Client: Which surface of bacterial D-aminoacyl-tRNA deacylase does this 63-residue minibinder cover?

The target is: MKTVLQRCLSARVEVEGAVVGQIGRGFVAFVGVTREDTPANAAKMAQKIAGVRVFSDEDDKFNLALKDVGGRVLLISNFTLCGDARKGNRPSFMAAALPDAASQLFDSLATLLRAYGVEVETGVFGADMRVHVENDGPVTLILDF

The starting binder is: QPPRLNEKYFRQVLALLERNPQFPELADLALKTLAANIDRHPQFRERFDRARAAVEEAKRRQQ

Predicted structure:
Amino acid sequence: MKTVLQRCLSARVEVEGAVVGQIGRGFVAFVGVTREDTPANAAKMAQKIAGVRVFSDEDDKFNLALKDVGGRVLLISNFTLCGDARKGNRPSFMAAALPDAASQLFDSLATLLRAYGVEVETGVFGADMRVHVENDGPVTLILDF
Amino acid sequence: QPPRLNEKYFRQVLALLERNPQFPELADLALKTLAANIDRHPQFRERFDRARAAVEEAKRRQQ
Repeated sequence: MKTVLQRCLSARVEVEGAVVGQIGRGFVAFVGVTREDTPANAAKMAQKIAGVRVFSDEDDKFNLALKDVGGRVLLISNFTLCGDARKGNRPSFMAAALPDAASQLFDSLATLLRAYGVEVETGVFGADMRVHVENDGPVTLILDF
Repeated sequence: QPPRLNEKYFRQVLALLERNPQFPELADLALKTLAANIDRHPQFRERFDRARAAVEEAKRRQQ
């Protein structure tokens, strides 16, 4: 399971001109589900997103996780993270899970984050989305579990 | 200190556990969170007990 995780001061997602998800401080998580992913991959990803320490403490050190700052997650499905452009300029997306399997594991990831006590906003799975991110830092992680 | 879950999220976590009792990291998280919330959602008691038993059965088969 592939995630690009961006620390943000604010973020929102728009579909057809309407805001369908919005957060303040926390993470935007762009998630690509692969054909080989199982519920185990979603569980590992949820644990990492909930536990990763990239928020500064009082001594300006990365000792705080999302919950320590009351942060939220804007979770965005993005199969193009499975894209392979190593051969030519037209990417292959053959590694991406089919829509039904991808939707199910994406929803499982959201449910697992909520089981950690993380508040989760989402876009619309499979929609054309405009995602607005006020990057904080920036701090960006590429996660693959 | 598992979070407090409303009925909707409790049902979602329970349903996820019921479908995936064989995945230990998922099952252990779901059980911990559901156990902390079950007294607020007593209508799910029998489903929760069955799901917990399915996790224990799955663990025995993995040993």

Consultant: It covers two helical stretches of the target, one around P39 to K44 and the other from S108 to Y116. Binder residues V13, L16, F23, L26 and L29 supply most of the nonpolar contact. All structures and outcomes here are computed, with no experimental measurement behind them.

Client: Each trial mutates the best binder so far, the reference. What comes of L to F at position 16, L to N at 26 and L to F at 29?

Consultant: Predicted affinity falls sharply. F16 trades target T111 for P39, and N26 leaves target L112 to hydrogen-bond with the P39 backbone. F29 keeps leucine's partners. Lost nonpolar packing may be responsible, but no mutation is isolated.

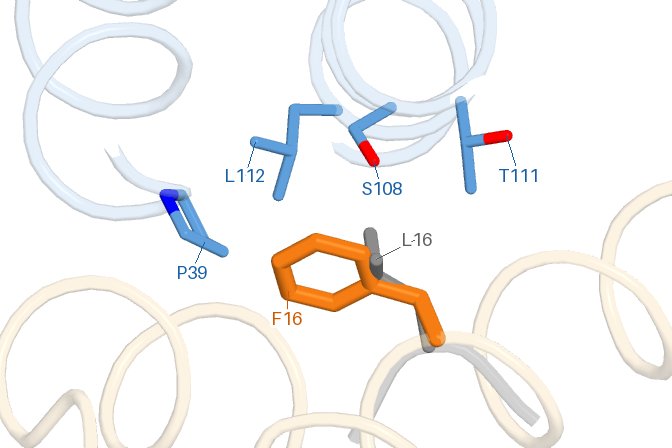
L to F at position 16 near target P39, S108, T111 and L112, with the old side chain gray, the new orange and target residues blue. Each close-up shows one of several predicted models, with close polar atoms joined by dashes; the text goes by what most predictions agree on, which may be fewer bonds.

Client: And E to N at position 25?

Consultant: Predicted affinity holds steady, so the reference stays. Glutamate rests against target K44, whereas asparagine only grazes A43, suggesting that the K44 contact contributes little here.

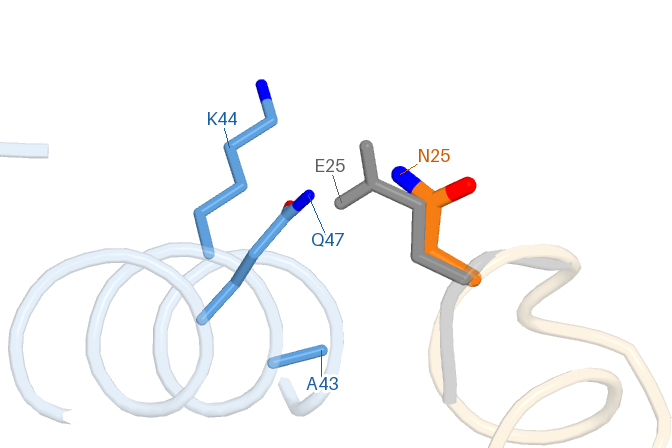
E to N at position 25, with target A43, K44 and Q47.

Client: What about V to Q at position 13?

Consultant: There is a large fall in predicted affinity. Valine touches target T111 and A115, while glutamine keeps only T111. A polar amide probably suits this methyl-bearing patch poorly.

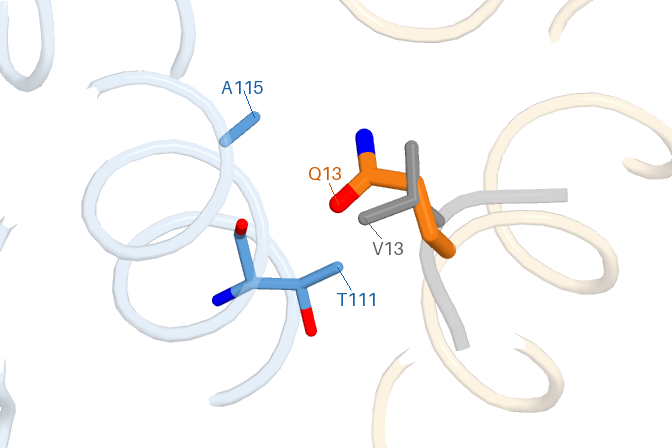
V to Q at position 13, with target T111 and A115.

Client: L to V at position 5, L to I at 26 and L to H at 29?

Consultant: Predicted affinity falls steeply. V5 still brushes target R114, I26 adds P39, and H29 adds a hydrogen bond to the L112 backbone. Meanwhile, binder P3, F23 and E25 each lose a contact, which may outweigh those gains.

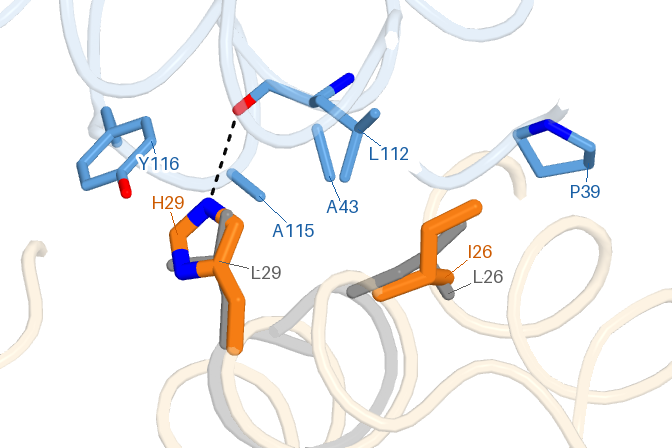
L to H at position 29 and L to I at 26, with target P39, A43, L112, A115 and Y116.

Client: V to L at position 13, F to Y at 23 and L to F at 29?

Consultant: Predicted affinity rises, making this the reference. L13 keeps target T111 and A115, Y23 exchanges A40 for T38, and F29 reaches L112 as well as A115 and Y116. Binder E25 gains a salt bridge to target K44, while binder T33 loses its hydrogen bond to A115. Larger side chains plausibly fill the interface better, though the credit cannot be divided.

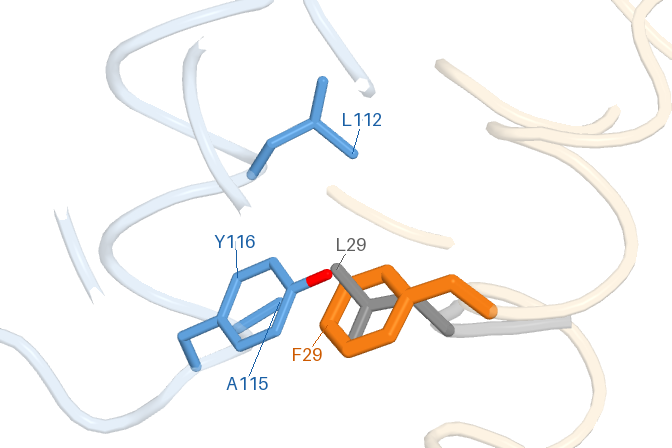
L to F at position 29, with target L112, A115 and Y116.

Client: How about F to E at position 29 and R to A at 50?

Consultant: Predicted affinity falls. E29 retains target Y116 but loses L112 and A115, and the salt bridge to K44 disappears. Position 50 has no stable target contact either way, so replacing a ring with a charge beside nonpolar residues seems the likelier cause.

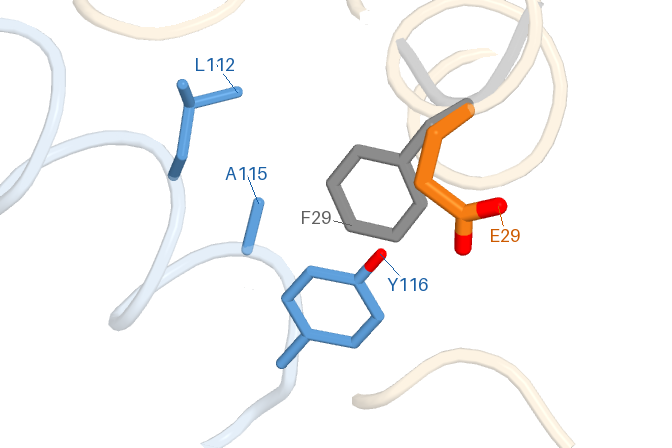
F to E at position 29, with target L112, A115 and Y116.

Client: Y to W at position 9?

Consultant: Predicted affinity is about the same, and tyrosine stays. Both rings lie against target R114, so the extra bulk apparently adds little.

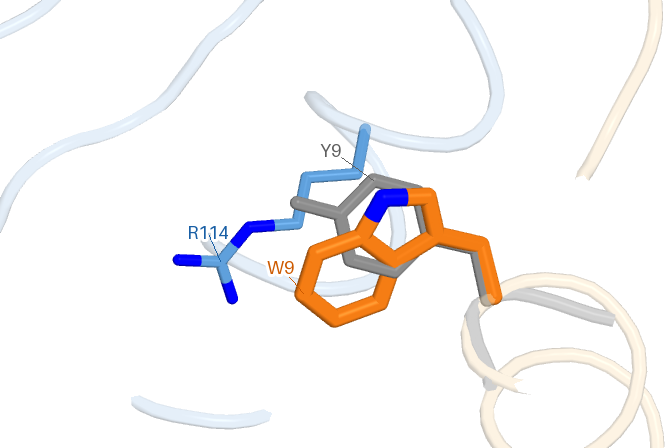
Y to W at position 9, with target R114.

Client: L to Q at position 5 with Y to F at 23?

Consultant: The pair brings a steep fall in predicted affinity. Q5 gives up light contact with target R114 and A115, and binder P3 loses target Y116 and G117. F23 still touches target T38 and P39. The binder's opening loop may be displaced, though the missing hydroxyl could also matter.

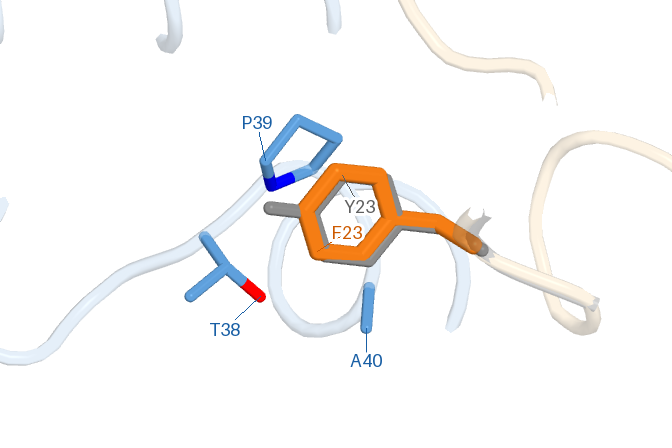
Y to F at position 23, with target T38, P39 and A40.

Client: L to V at position 5 with E to T at 25?

Consultant: Predicted affinity falls greatly. In the reference, L5 skims target R114 and A115, and E25 pairs with K44. The variant cannot be placed reliably, so its contacts offer no explanation.

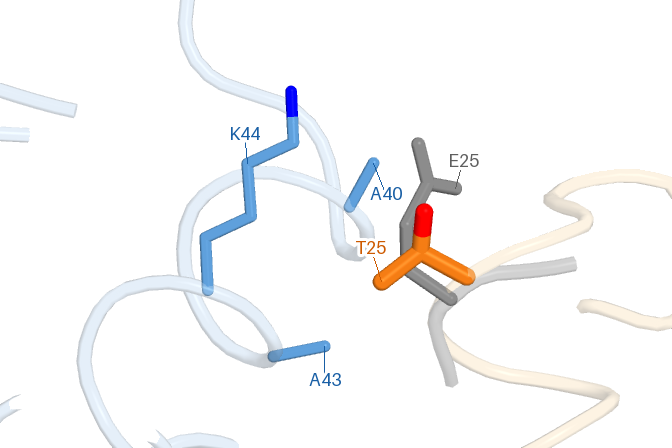
E to T at position 25, with target A40, A43 and K44.

Client: What follows from P to Y at position 3 and F to Y at 29?

Consultant: A sharp fall in predicted affinity. Y3 gains a hydrogen bond to target K67 and Y29 one to the A115 backbone, but Y29 loses L112, and the K44 salt bridge goes. Satisfying the hydroxyl at 29 may draw its ring away from useful packing.

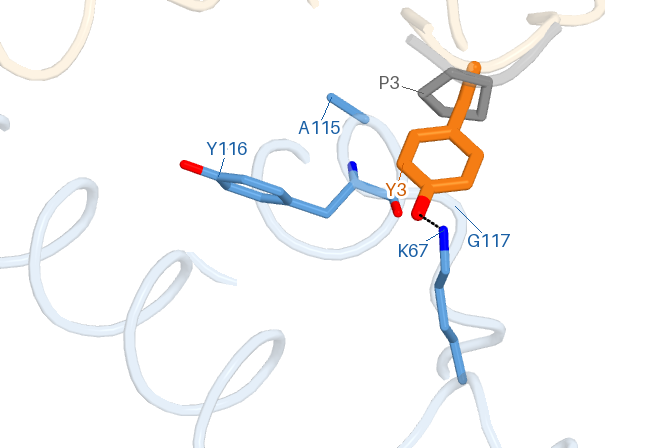
P to Y at position 3, with target K67, A115, Y116 and G117.

Client: L to T at position 5, Y to D at 9 and E to F at 25?

Consultant: Predicted affinity hardly moves, and the reference stands. T5 loses its light contacts, D9 stays against target R114, and F25 replaces the salt bridge with packing against A43, K44 and Q47. Gains and losses may cancel.

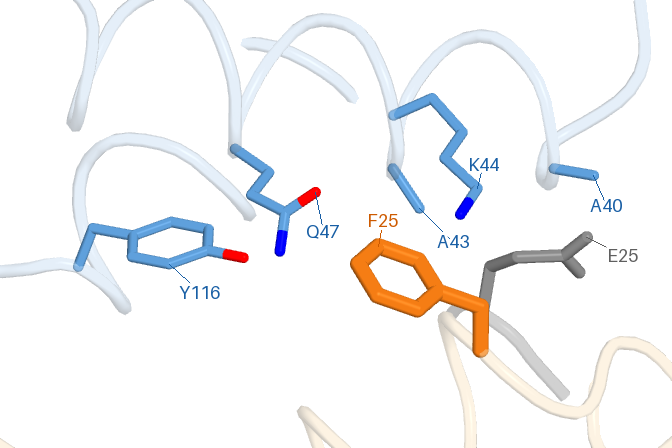
E to F at position 25, with target A40, A43, K44, Q47 and Y116.

Client: L to Q at position 16 and F to E at 29?

Consultant: Predicted affinity falls heavily, and the binder sits differently. Q16 leaves target S108, T111 and L112 for M94 and the F93 backbone. E29 lands on target L98, near the like charge of D100. Making two nonpolar anchors polar probably undermines the original site.

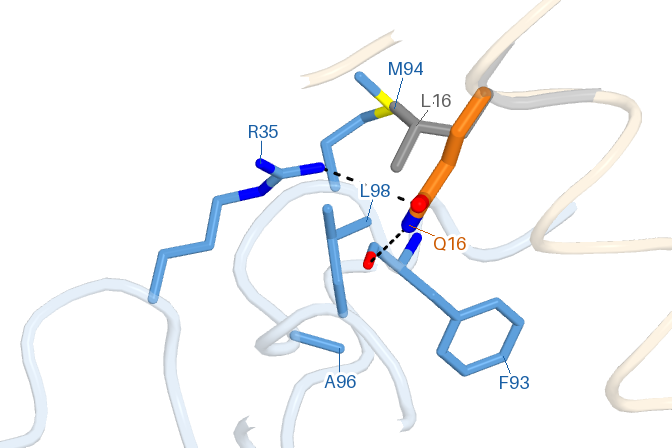
L to Q at position 16, with the old binder laid onto the new pose near target R35, F93, M94, A96 and L98.

Client: L to F at position 16 and F to L at 29?

Consultant: Predicted affinity falls far below the reference. F16 again swaps target T111 for P39, L29 loses L112, and binder E25 leaves target K44. Both new residues are nonpolar, so shape appears to matter too.

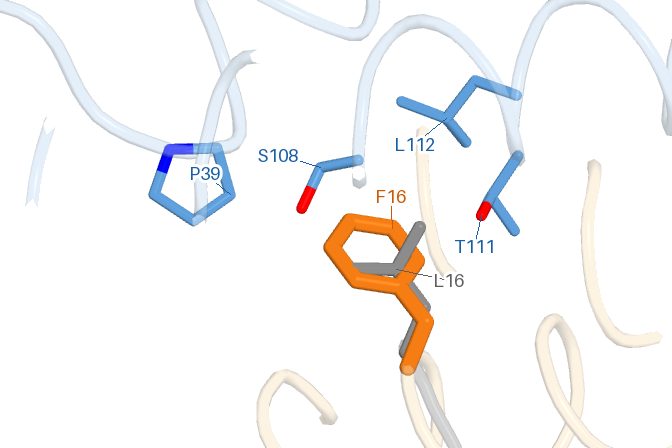
L to F at position 16, with target P39, S108, T111 and L112.

Client: P to S at position 2, Y to H at 9 and Y to D at 23?

Consultant: Together they cause a large fall in predicted affinity. Position 2 still lacks a lasting contact, and H9 keeps target R114. D23 abandons target T38 and P39 for A40, hydrogen-bonding to its backbone, and the K44 salt bridge is lost. Losing the ring over P39 is a plausible cause.

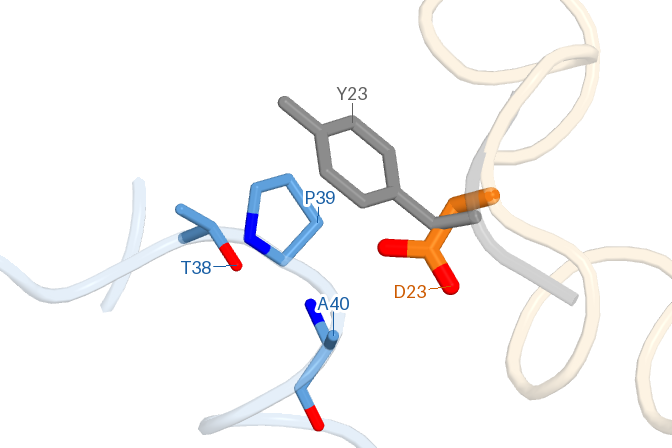
Y to D at position 23, with target T38, P39 and A40.

Client: L to K at position 13 and L to G at 26?

Consultant: Predicted affinity falls sharply, and no dependable pose emerges. The two leucines cover target T111, A115, P39 and L112 in the reference. Charging one position and stripping the other's side chain likely ruins that packing.

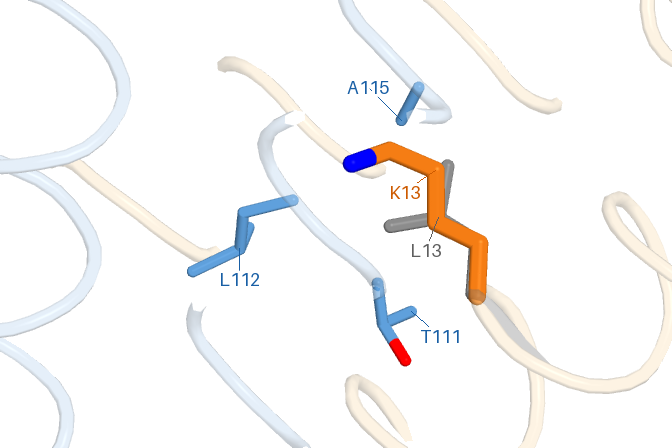
L to K at position 13, with the variant laid onto the earlier pose near target T111, L112 and A115.

Client: Y to N at position 9?

Consultant: Predicted affinity rises, and N9 joins the reference. Asparagine touches target R114 as tyrosine does, while binder E25 loses its salt bridge. The contacts do not explain the gain.

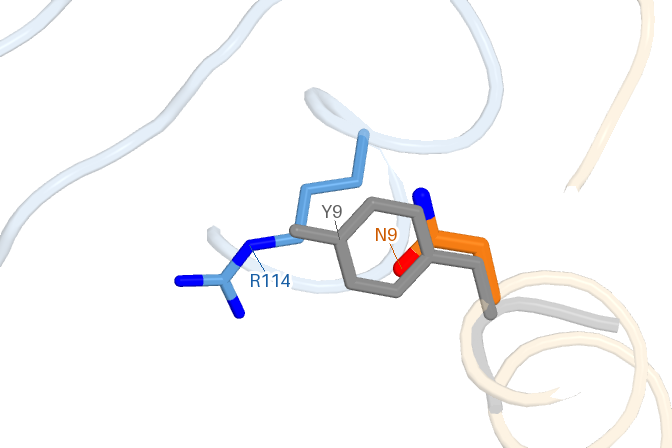
Y to N at position 9, with target R114.

Client: F to N at position 29?

Consultant: With this mutation alone, predicted affinity falls. N29 keeps target Y116 but loses L112 and A115, and binder L26 loses target P39. A small amide presumably cannot span the patch that the ring covers.

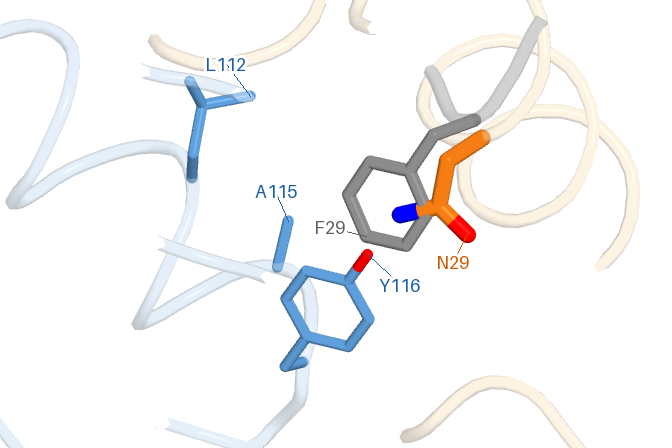
F to N at position 29, with target L112, A115 and Y116.

Client: P to A at position 3 and Q to D at 12?

Consultant: Predicted affinity rises, and both are kept. A3 retains target Y116 but loses G117, while D12 grazes T111 and no longer R114. Binder K8 also comes near the like charge of target R114. None of this readily accounts for the rise, and neither mutation is isolated.

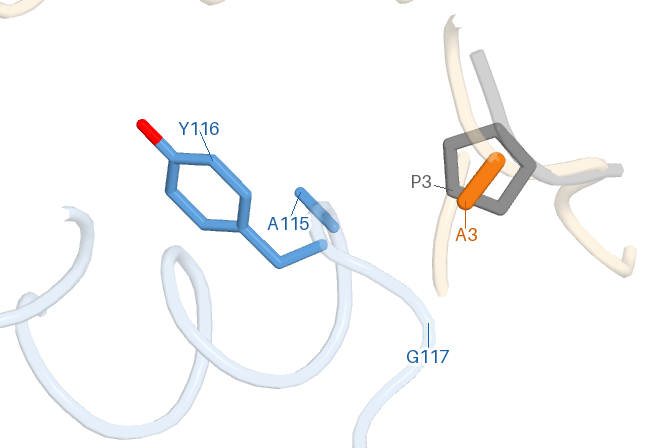
P to A at position 3, with target A115, Y116 and G117.

Client: Which design is best overall?

Consultant: That latest reference, with predicted affinity far above the start and a confidently modelled interface. It carries A3, N9, D12, L13, Y23 and F29.

Its sequence is: QPARLNEKNFRDLLALLERNPQYPELADFALKTLAANIDRHPQFRERFDRARAAVEEAKRRQQ

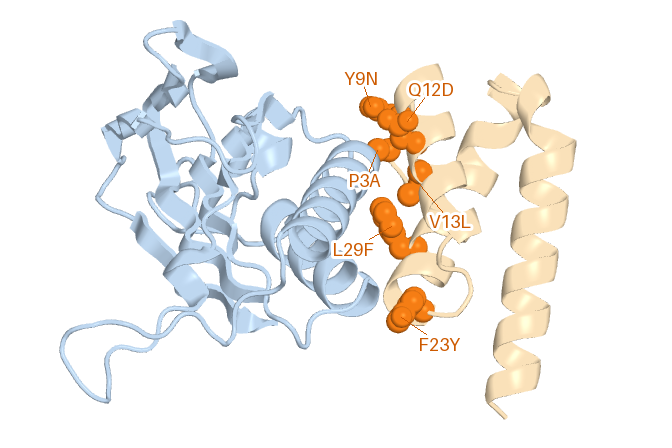
The final complex, with the target pale blue, the binder pale orange and side chains that differ from the start as orange spheres.

Client: So what does this target want from a binder?

Consultant: The predictions favor nonpolar coverage of target T111, L112, A115 and Y116, using leucines at binder positions 13, 16 and 26 and phenylalanine at 29, plus tyrosine at 23 over target T38 and P39. Several of these preferences rest on combined mutations. At the edge, they favor asparagine at 9, and alanine at 3 together with aspartate at 12, while the salt bridge from 25 appears dispensable. They argue against polar or charged replacements at the nonpolar anchors, extra bulk at 16, and hydrogen bonds gained at the expense of packing.